Interviewer: What surface of the target does the binder cover?

Designer: A patch of strands and the neighbouring loops on a RelE/ParE family toxin from an unclassified Reichenbachiella. The binder is an antibody Fv. All structures and binding outcomes here are computational estimates, and none has been measured.

Interviewer: The target sequence is MALQVNWSPLAQDKRKSILAFWIENNGDHSYSLKFNSLFKEATTQLSKFPYIGRPSDIPGVRIKIVRDYLLFYEDTKFTIEILTIWDSRQDPTNLKIDS

The starting design is VH: QVQLVQSGAEMKKPGSSVKVSCKASGGSINIGGIDWVRQAPGQGLEWMGGITPVIDRIKYAEKFQGRLTITADRATNTAYMELSSLRFEDTAIYYCARLIRVSDSPEDSPYWGQGTLVTVSS VL: DIVMTQSPLSLPVTPGEPASISCRSNQSLLRPDGKSYLNWYLQRPGQSPQVLIYFGFKRAPGVPDRFSGSGSGTDFTLKISRVEAEDVGVYYCMQNVQYPFTFGPGTKVDIK

Predicted complex (target, then binder):
């Protein structure tokens, strides 16, 4: 049974900024479309397997790695809440995630 | 290596406020966040609260709710705690620390500041 | 709040001998990911705490392999296979499975 995926306002803003960055950086939509597809694939996977994200010390919060991006999320009885997306390249010394 | 440097010792009177700073170097406070832990003379460690900027979260221990304010200044990479309505029992060493790991890497160890002694006396 | 207890509260040791410290919680520290959210810290005299062990078993970088952690759920043990003089101080366990984060009362390790 798949959980409903909800995106917080912060996560929505981050997603929009990431997609806009790739349009500006590449001059076309190819990477933007690719990352949009990767985020959809990741959140669909989380909706079915909410515990596959890496642990964090933040209570209730797990992290799903999508290329160089980290999706911070929580699960509830009925939902997956996407809390934010973090670009690991912005500060790699503070946010290193391993399997 | 991330390093946390705290402001100096404070002498305060009952009823006043104290603000302690915690400046991080070698890493950003936006990602790892900062927790505040105090230790009264001869006593154990007590978590007071923490800020986790990556998910826009601030948490306070119930006993400090209403007296404690935790903030962060991203431009200076500095976190602050302010404790108001000081009492004699608030005399303690106040530590900032990274208690929240967001990776499994062995290199992502928690770090503690050097501590700030706050003495509350008449 | 999760209550953390430790035993013994005071542990006199002889250098070269093993030592063992117990930590217990009144609620499970185990999350569905199969990990227990229990850390061990050492506070040497006059110093800030330093982390020794994560998740009840994983040594932090630079921590000697004479330190080992075991246990799961509610019962945890920190072992020192051969105590050295530099190991004196107060050992704390802490849970970060839920807010508020809580520490055990500490175990003071001293040389006999």
């Amino acid at each position: 049974m798949a959980l409903q995926v909800n995106w917080s306002p912060l996560a929505q803003d981050k997603r929009k900024s990431i997609l806009a960055f790739w349009i500006e950086n590449n001059g076309d939509h190819s990477y933007s479309l690719k990352f949009n597809s990767l985020f959809k694939e990741a959140t669909t996977q989380l909706s079915k397997f909410p515990y596959i994200g890496r642990p964090s010390d933040i209570p209730g919060v797990r992290i799903k790695i999508v290329r160089d991006y980290l999706l911070f999320y929580e699960d509830t009885k009925f939902t997956i809440e996407i809390l934010t997306i973090w670009d690991s390249r912005q500060d790699p010394t503070n946010l290193k995630i391993d399997s | 290596q991330v390093q946390l440097v705290q402001s100096g010792a404070e002498m305060k009177k009952p009823g006043s406020s104290v603000k302690v700073s915690c400046k991080a170097s070698g890493g950003s406070i936006n990602i790892g966040g900062i927790d505040w832990v105090r230790q009264a003379p001869g006593q154990g460690l007590e978590w007071m609260g923490g800020i986790t900027p990556v998910i826009d979260r601030i948490k306070y221990a119930e006993k400090f709710q209403g007296r404690l304010t935790i903030t962060a200044d991203r431009a200076t990479n500095t976190a602050y705690m302010e404790l108001s309505s000081l009492r004699f029992e608030d005399t303690a060493i106040y530590y900032c620390a990274r208690l929240i790991r967001v990776s499994d890497s062995p290199e992502d160890s928690p770090y503690w500041g050097q501590g700030t002694l706050v003495t509350v006396s008449s | 709040d999760i209550v953390m207890t430790q035993s013994p509260l005071s542990l006199p040791v002889t250098p070269g001998e093993p030592a063992s410290i117990s930590c217990r919680s009144n609620q499970s520290l185990l999350r569905p990911d199969g990990k227990s959210y229990l850390n061990w810290y050492l506070q040497r005299p006059g110093q800030s705490p330093q982390v020794l062990i994560y998740f009840g078993f994983k040594r932090a970088p630079g921590v000697p392999d004479r330190f080992s952690g075991s246990g799961s759920g509610t019962d945890f043990t920190l072992k020192i296979s051969r105590v050295e003089a530099e190991d004196v101080g107060v050992y704390y366990c802490m849970q970060n499975v839920q807010y508020p984060f809580t520490f055990g009362p500490g175990t003071k390790v001293d040389i006999k």

Numbering runs sequentially along each chain. H: and L: mark the antibody's heavy and light chains, and unprefixed residues are the target's. We begin with H:S103A+L:R31V. H:S103 rests against K96, and L:R31 hydrogen-bonds to the backbone of S56. What happens?

Designer: Predicted binding is about the same, so the start remains the baseline. The alanine lies against L95, while the valine makes no lasting contact. The hydrogen bond seems dispensable here, unless the two mutations offset each other.

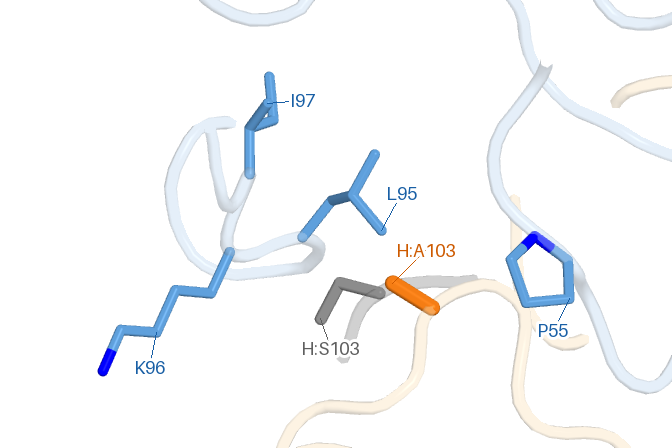
H:S103A near P55, L95, K96 and I97, with the old side chain gray, the new one orange and target residues blue. Only one of the repeated predictions is pictured each time, with dashes for its possible hydrogen bonds; the description keeps to bonds found in a majority of the models.

Interviewer: Next is H:R98L+H:R101H+L:Y99W. H:R98 has no regular target contact, H:R101 lies against D57 with a backbone hydrogen bond, and L:Y99 sits on P59.

Designer: The combination is predicted to destabilize the complex greatly, and no reliable pose emerges. Losing two arginines or enlarging the ring beside P59 could be responsible.

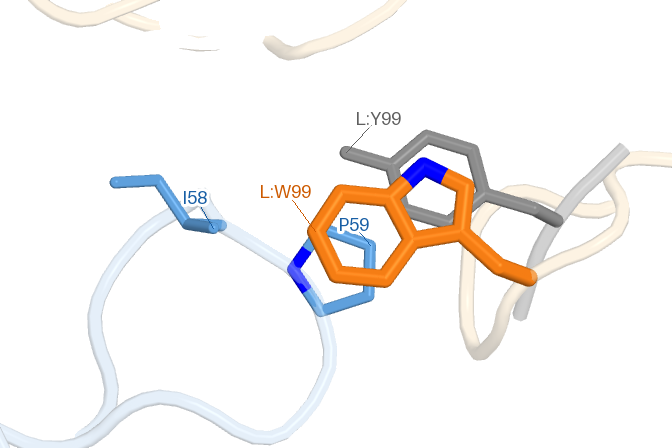
L:Y99W beside I58 and P59.

Interviewer: What about H:R101Y alone, at that D57 contact?

Designer: It is expected to hurt, and the binding arrangement becomes uncertain. A flexible, positive arginine probably suits the acidic D57 better than a rigid, neutral ring does.

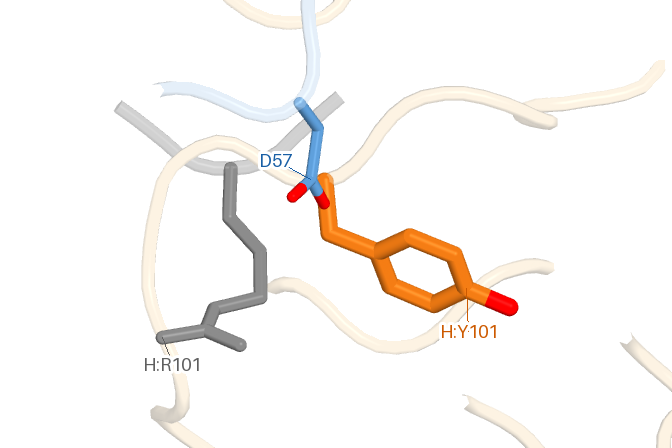
H:R101Y beside D57.

Interviewer: In H:G32Y+H:D104A, the glycine has no consistent contact, and the aspartate grazes K96, D98 and S99.

Designer: This pair is predicted to stabilize the complex and becomes the baseline. The tyrosine brushes N94, the alanine has no steady partner, and H:I100 gains contact with P59. Removing a negative charge near D98 may help, but neither mutation is tested alone.

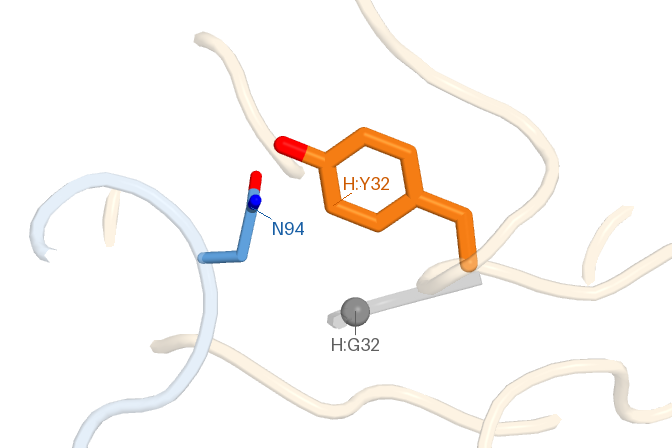
H:G32Y beside N94.

Interviewer: H:T52 packs against I58. How does H:T52K fare?

Designer: It is expected to hurt badly, leaving no dependable pose. A long, charged lysine likely fits poorly where a compact threonine meets a hydrophobic side chain.

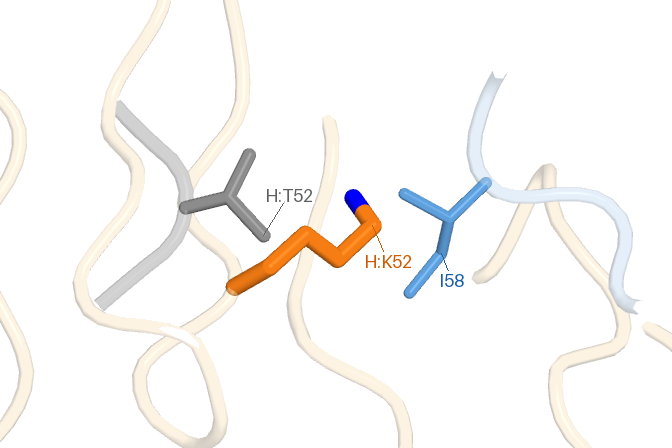
H:T52K beside I58.

Interviewer: Now L:R31T+L:Y99M. In this baseline the arginine only skims G60, and the tyrosine rests on P59.

Designer: A large destabilization is predicted, with no trustworthy placement of the binder. Aromatic rings stack well on proline, so losing the tyrosine is a plausible cause, though the threonine may contribute.

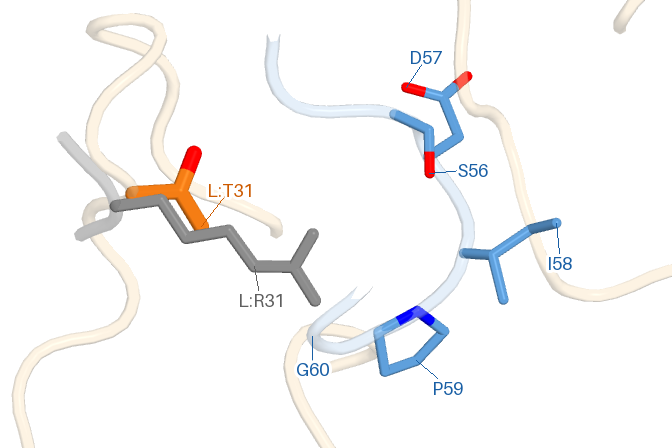
L:R31T near the S56 to G60 loop, overlaid on the baseline's pose.

Interviewer: And L:R31N+L:N96V? The old residues lightly touch G60 and P59, respectively.

Designer: They are expected neither to help nor to hurt, so the baseline stays. The asparagine grazes P55 and S56, and the valine grazes P59. L:Y37 gains a hydrogen bond to D57 and H:S103 meets N94, but L:D33 comes close to the like-charged D57, H:I31 loses L95 and H:I100 loses P59. These shifts may cancel.

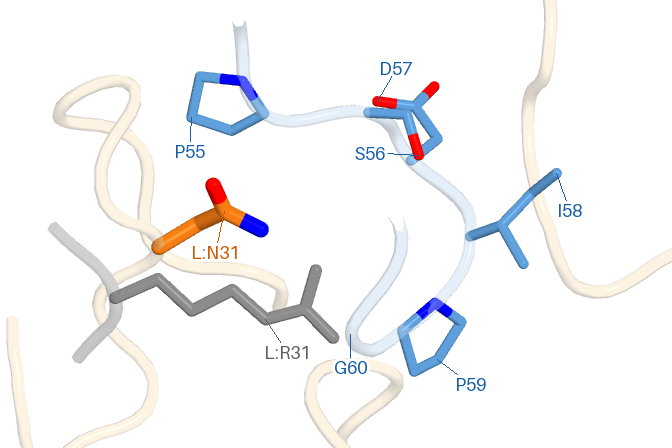
L:R31N near the P55 to G60 loop.

Interviewer: Then comes H:I55F+L:Y99K. The isoleucine nestles among I58, F72 and L83, and the tyrosine covers P59.

Designer: Together they are predicted to destabilize the complex severely, and no convincing pose remains. Phenylalanine may crowd the hydrophobic patch, while lysine offers proline no ring. Either could account for it.

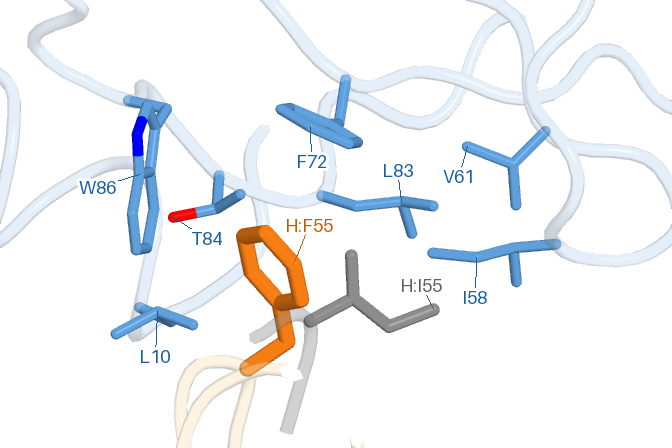
H:I55F near I58, F72 and L83, overlaid on the baseline's pose.

Interviewer: What does H:R101H do by itself? The arginine now makes only slight contact with D57.

Designer: It is expected to hurt. Histidine also grazes D57, and H:V102 gains a backbone hydrogen bond to it, so the contacts don't explain the loss. As with tyrosine, the missing positive charge may matter.

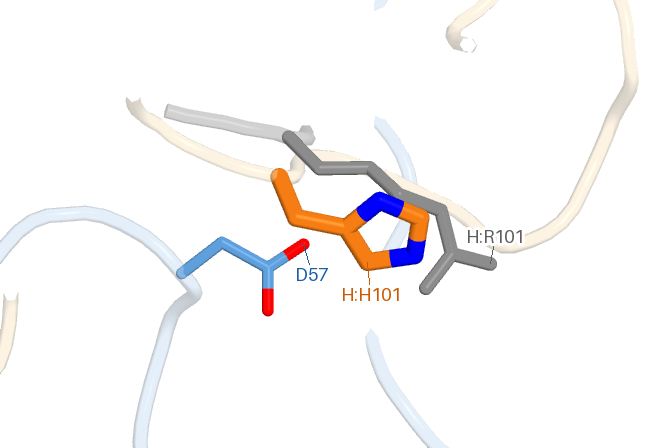
H:R101H beside D57.

Interviewer: Consider L:K35D+L:F101Y. The lysine brushes D98, and the phenylalanine lies against P59.

Designer: That should hurt greatly, according to the predictions, and the pose is unresolved. Aspartate could repel D98, and the added hydroxyl may lack room by P59. Their effects can't be separated.

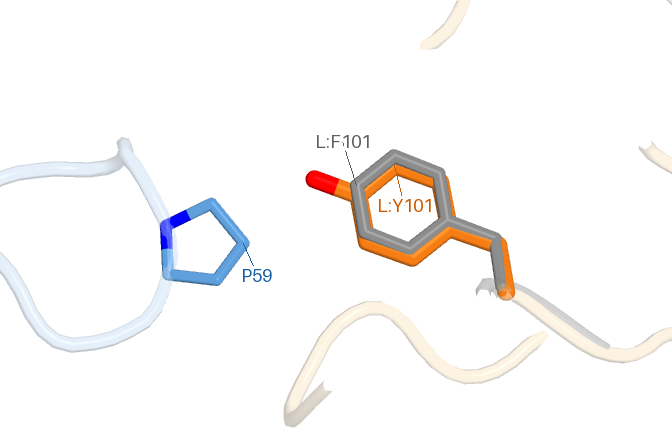
L:F101Y beside P59, overlaid on the baseline's pose.

Interviewer: How about H:I55L, where the isoleucine meets I58, F72 and L83?

Designer: It is predicted to destabilize the complex. Leucine keeps all three partners, and H:S28 even gains a hydrogen bond to D91. The contacts give no explanation, but isoleucine's branching may fit the patch more closely.

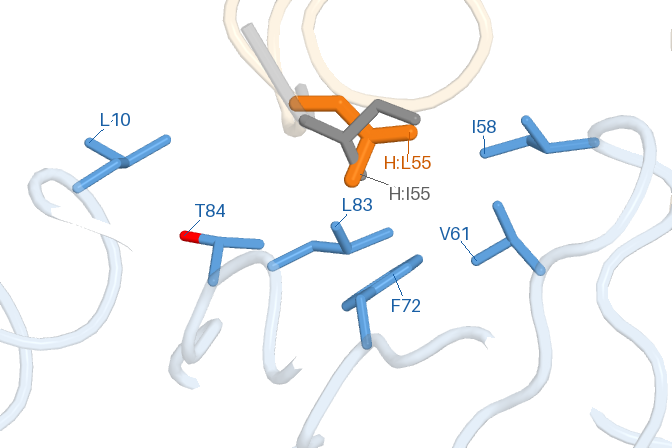
H:I55L near I58, F72 and L83.

Interviewer: Next, H:P53L+H:D56E+L:V97L. The proline has no stable contact, the aspartate just reaches the target's L10, and the valine skims P59.

Designer: These are expected to help, and all three enter the baseline. The glutamate now packs against L10, perhaps thanks to its extra methylene. H:L53 has no steady partner and L:L97 only skims P59, but the credit remains with the group.

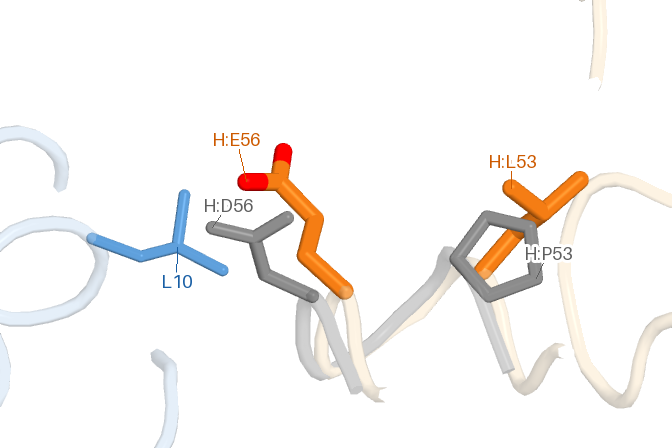
H:D56E and H:P53L, with the target's L10.

Interviewer: In H:V54D+L:Y99G, the valine sits against W86 and the tyrosine against P59.

Designer: The prediction is a sharp destabilization, with no credible pose. Aspartate puts charge against an aromatic surface, and glycine removes the ring over proline, so both probably cost packing.

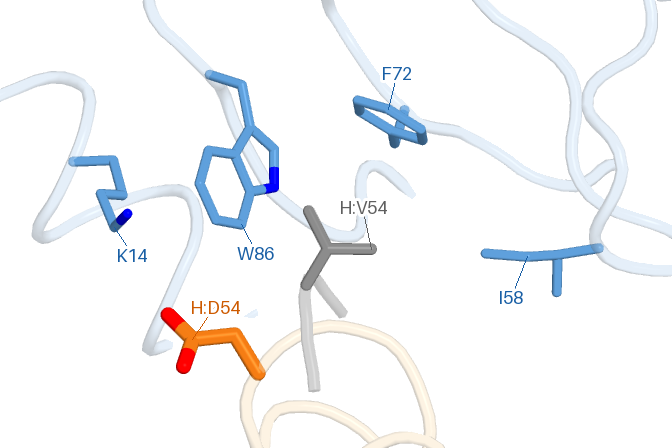
H:V54D near I58, F72 and W86.

Interviewer: And H:V54P alone, at the same W86 contact?

Designer: It is expected to hurt a great deal. Proline still touches W86, so the contact doesn't explain this. Its constrained backbone may distort the loop that also carries H:I55.

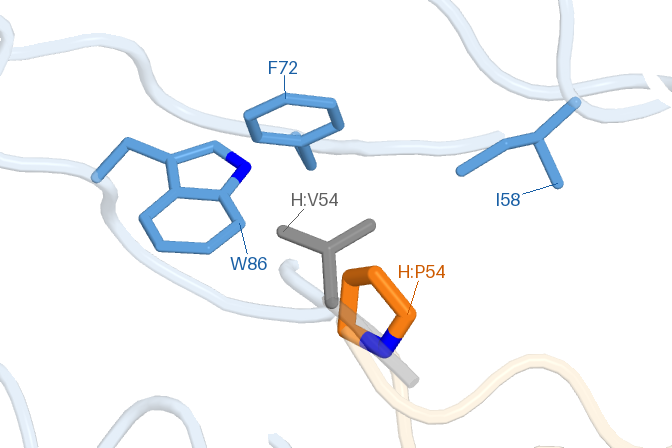
H:V54P near I58, F72 and W86.

Interviewer: L:Y37 lightly touches S56 and D57. What comes of L:Y37M?

Designer: This mutation is predicted to stabilize the complex and joins the baseline. Methionine merely brushes D57, but L:R31 gains a salt bridge to D57 and packing against P55, while H:I31 gains contact with W86. The slimmer side chain may leave room for the arginine to settle.

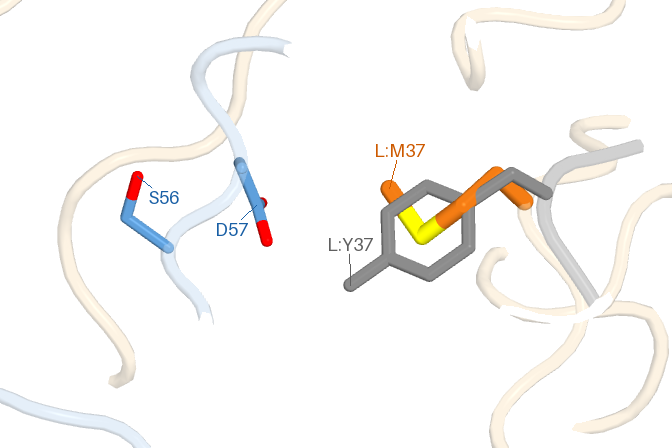
L:Y37M beside S56 and D57.

Interviewer: Take H:I55K+H:E56D+L:R31L. The isoleucine contacts I58, F72 and L83, and the glutamate contacts L10. The arginine lies on P55, hydrogen-bonds to the S56 backbone and pairs with D57.

Designer: A major destabilization is predicted, and the binder has no reliable placement. Charge in the hydrophobic patch, a shorter reach toward L10 and the loss of the salt bridge could each contribute.

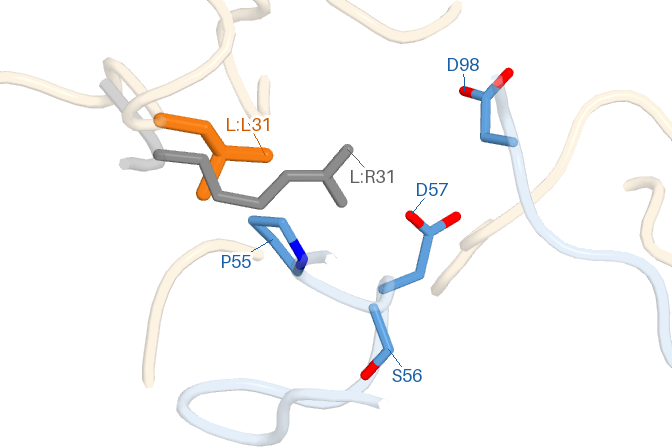
L:R31L near P55, S56 and D57, overlaid on the baseline's pose.

Interviewer: Which design is best overall?

Designer: The baseline carrying H:G32Y+H:P53L+H:D56E+H:D104A+L:Y37M+L:V97L. It is predicted to form a far more stable complex than the start, and its interface is modelled with confidence.

Its sequence is VH: QVQLVQSGAEMKKPGSSVKVSCKASGGSINIYGIDWVRQAPGQGLEWMGGITLVIERIKYAEKFQGRLTITADRATNTAYMELSSLRFEDTAIYYCARLIRVSASPEDSPYWGQGTLVTVSS VL: DIVMTQSPLSLPVTPGEPASISCRSNQSLLRPDGKSMLNWYLQRPGQSPQVLIYFGFKRAPGVPDRFSGSGSGTDFTLKISRVEAEDVGVYYCMQNLQYPFTFGPGTKVDIK

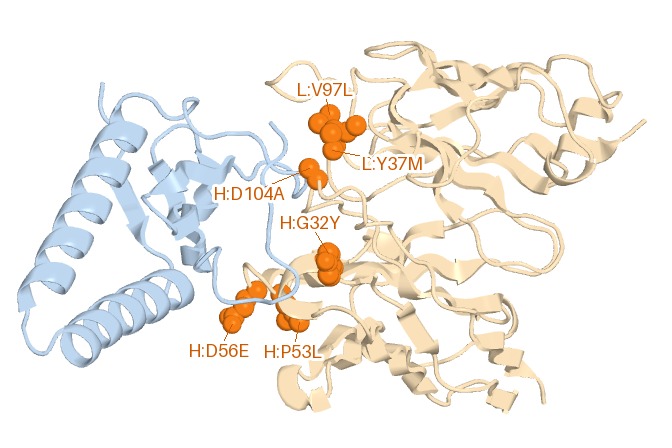
The final complex, with the target pale blue, the binder pale orange and side chains that differ from the start as orange spheres.

Interviewer: So what does this target want from a binder?

Designer: The predictions favor compact, uncharged side chains over the hydrophobic patch: H:T52 on I58, H:V54 on F72 and W86, and H:I55 among I58, F72 and L83. H:I31 on W86 and L95, H:I100 on I58 and H:E56 on L10 extend that packing. They also favor keeping the aromatic L:Y99 and L:F101 against P59, although neither is ever changed alone.

Around this core, positive side chains meet the target's acids: H:R57 with E74, L:K35 with D98, and H:R101 and L:R31 with D57. L:R31 seems replaceable in earlier baselines, but makes its salt bridge once methionine replaces L:Y37.

The predictions argue against lysine at H:52, proline at H:54, even leucine at H:55, and tyrosine or histidine at H:101. With less certainty, since the mutations come in groups, they also discourage other charges in the hydrophobic patch and an acid facing D98.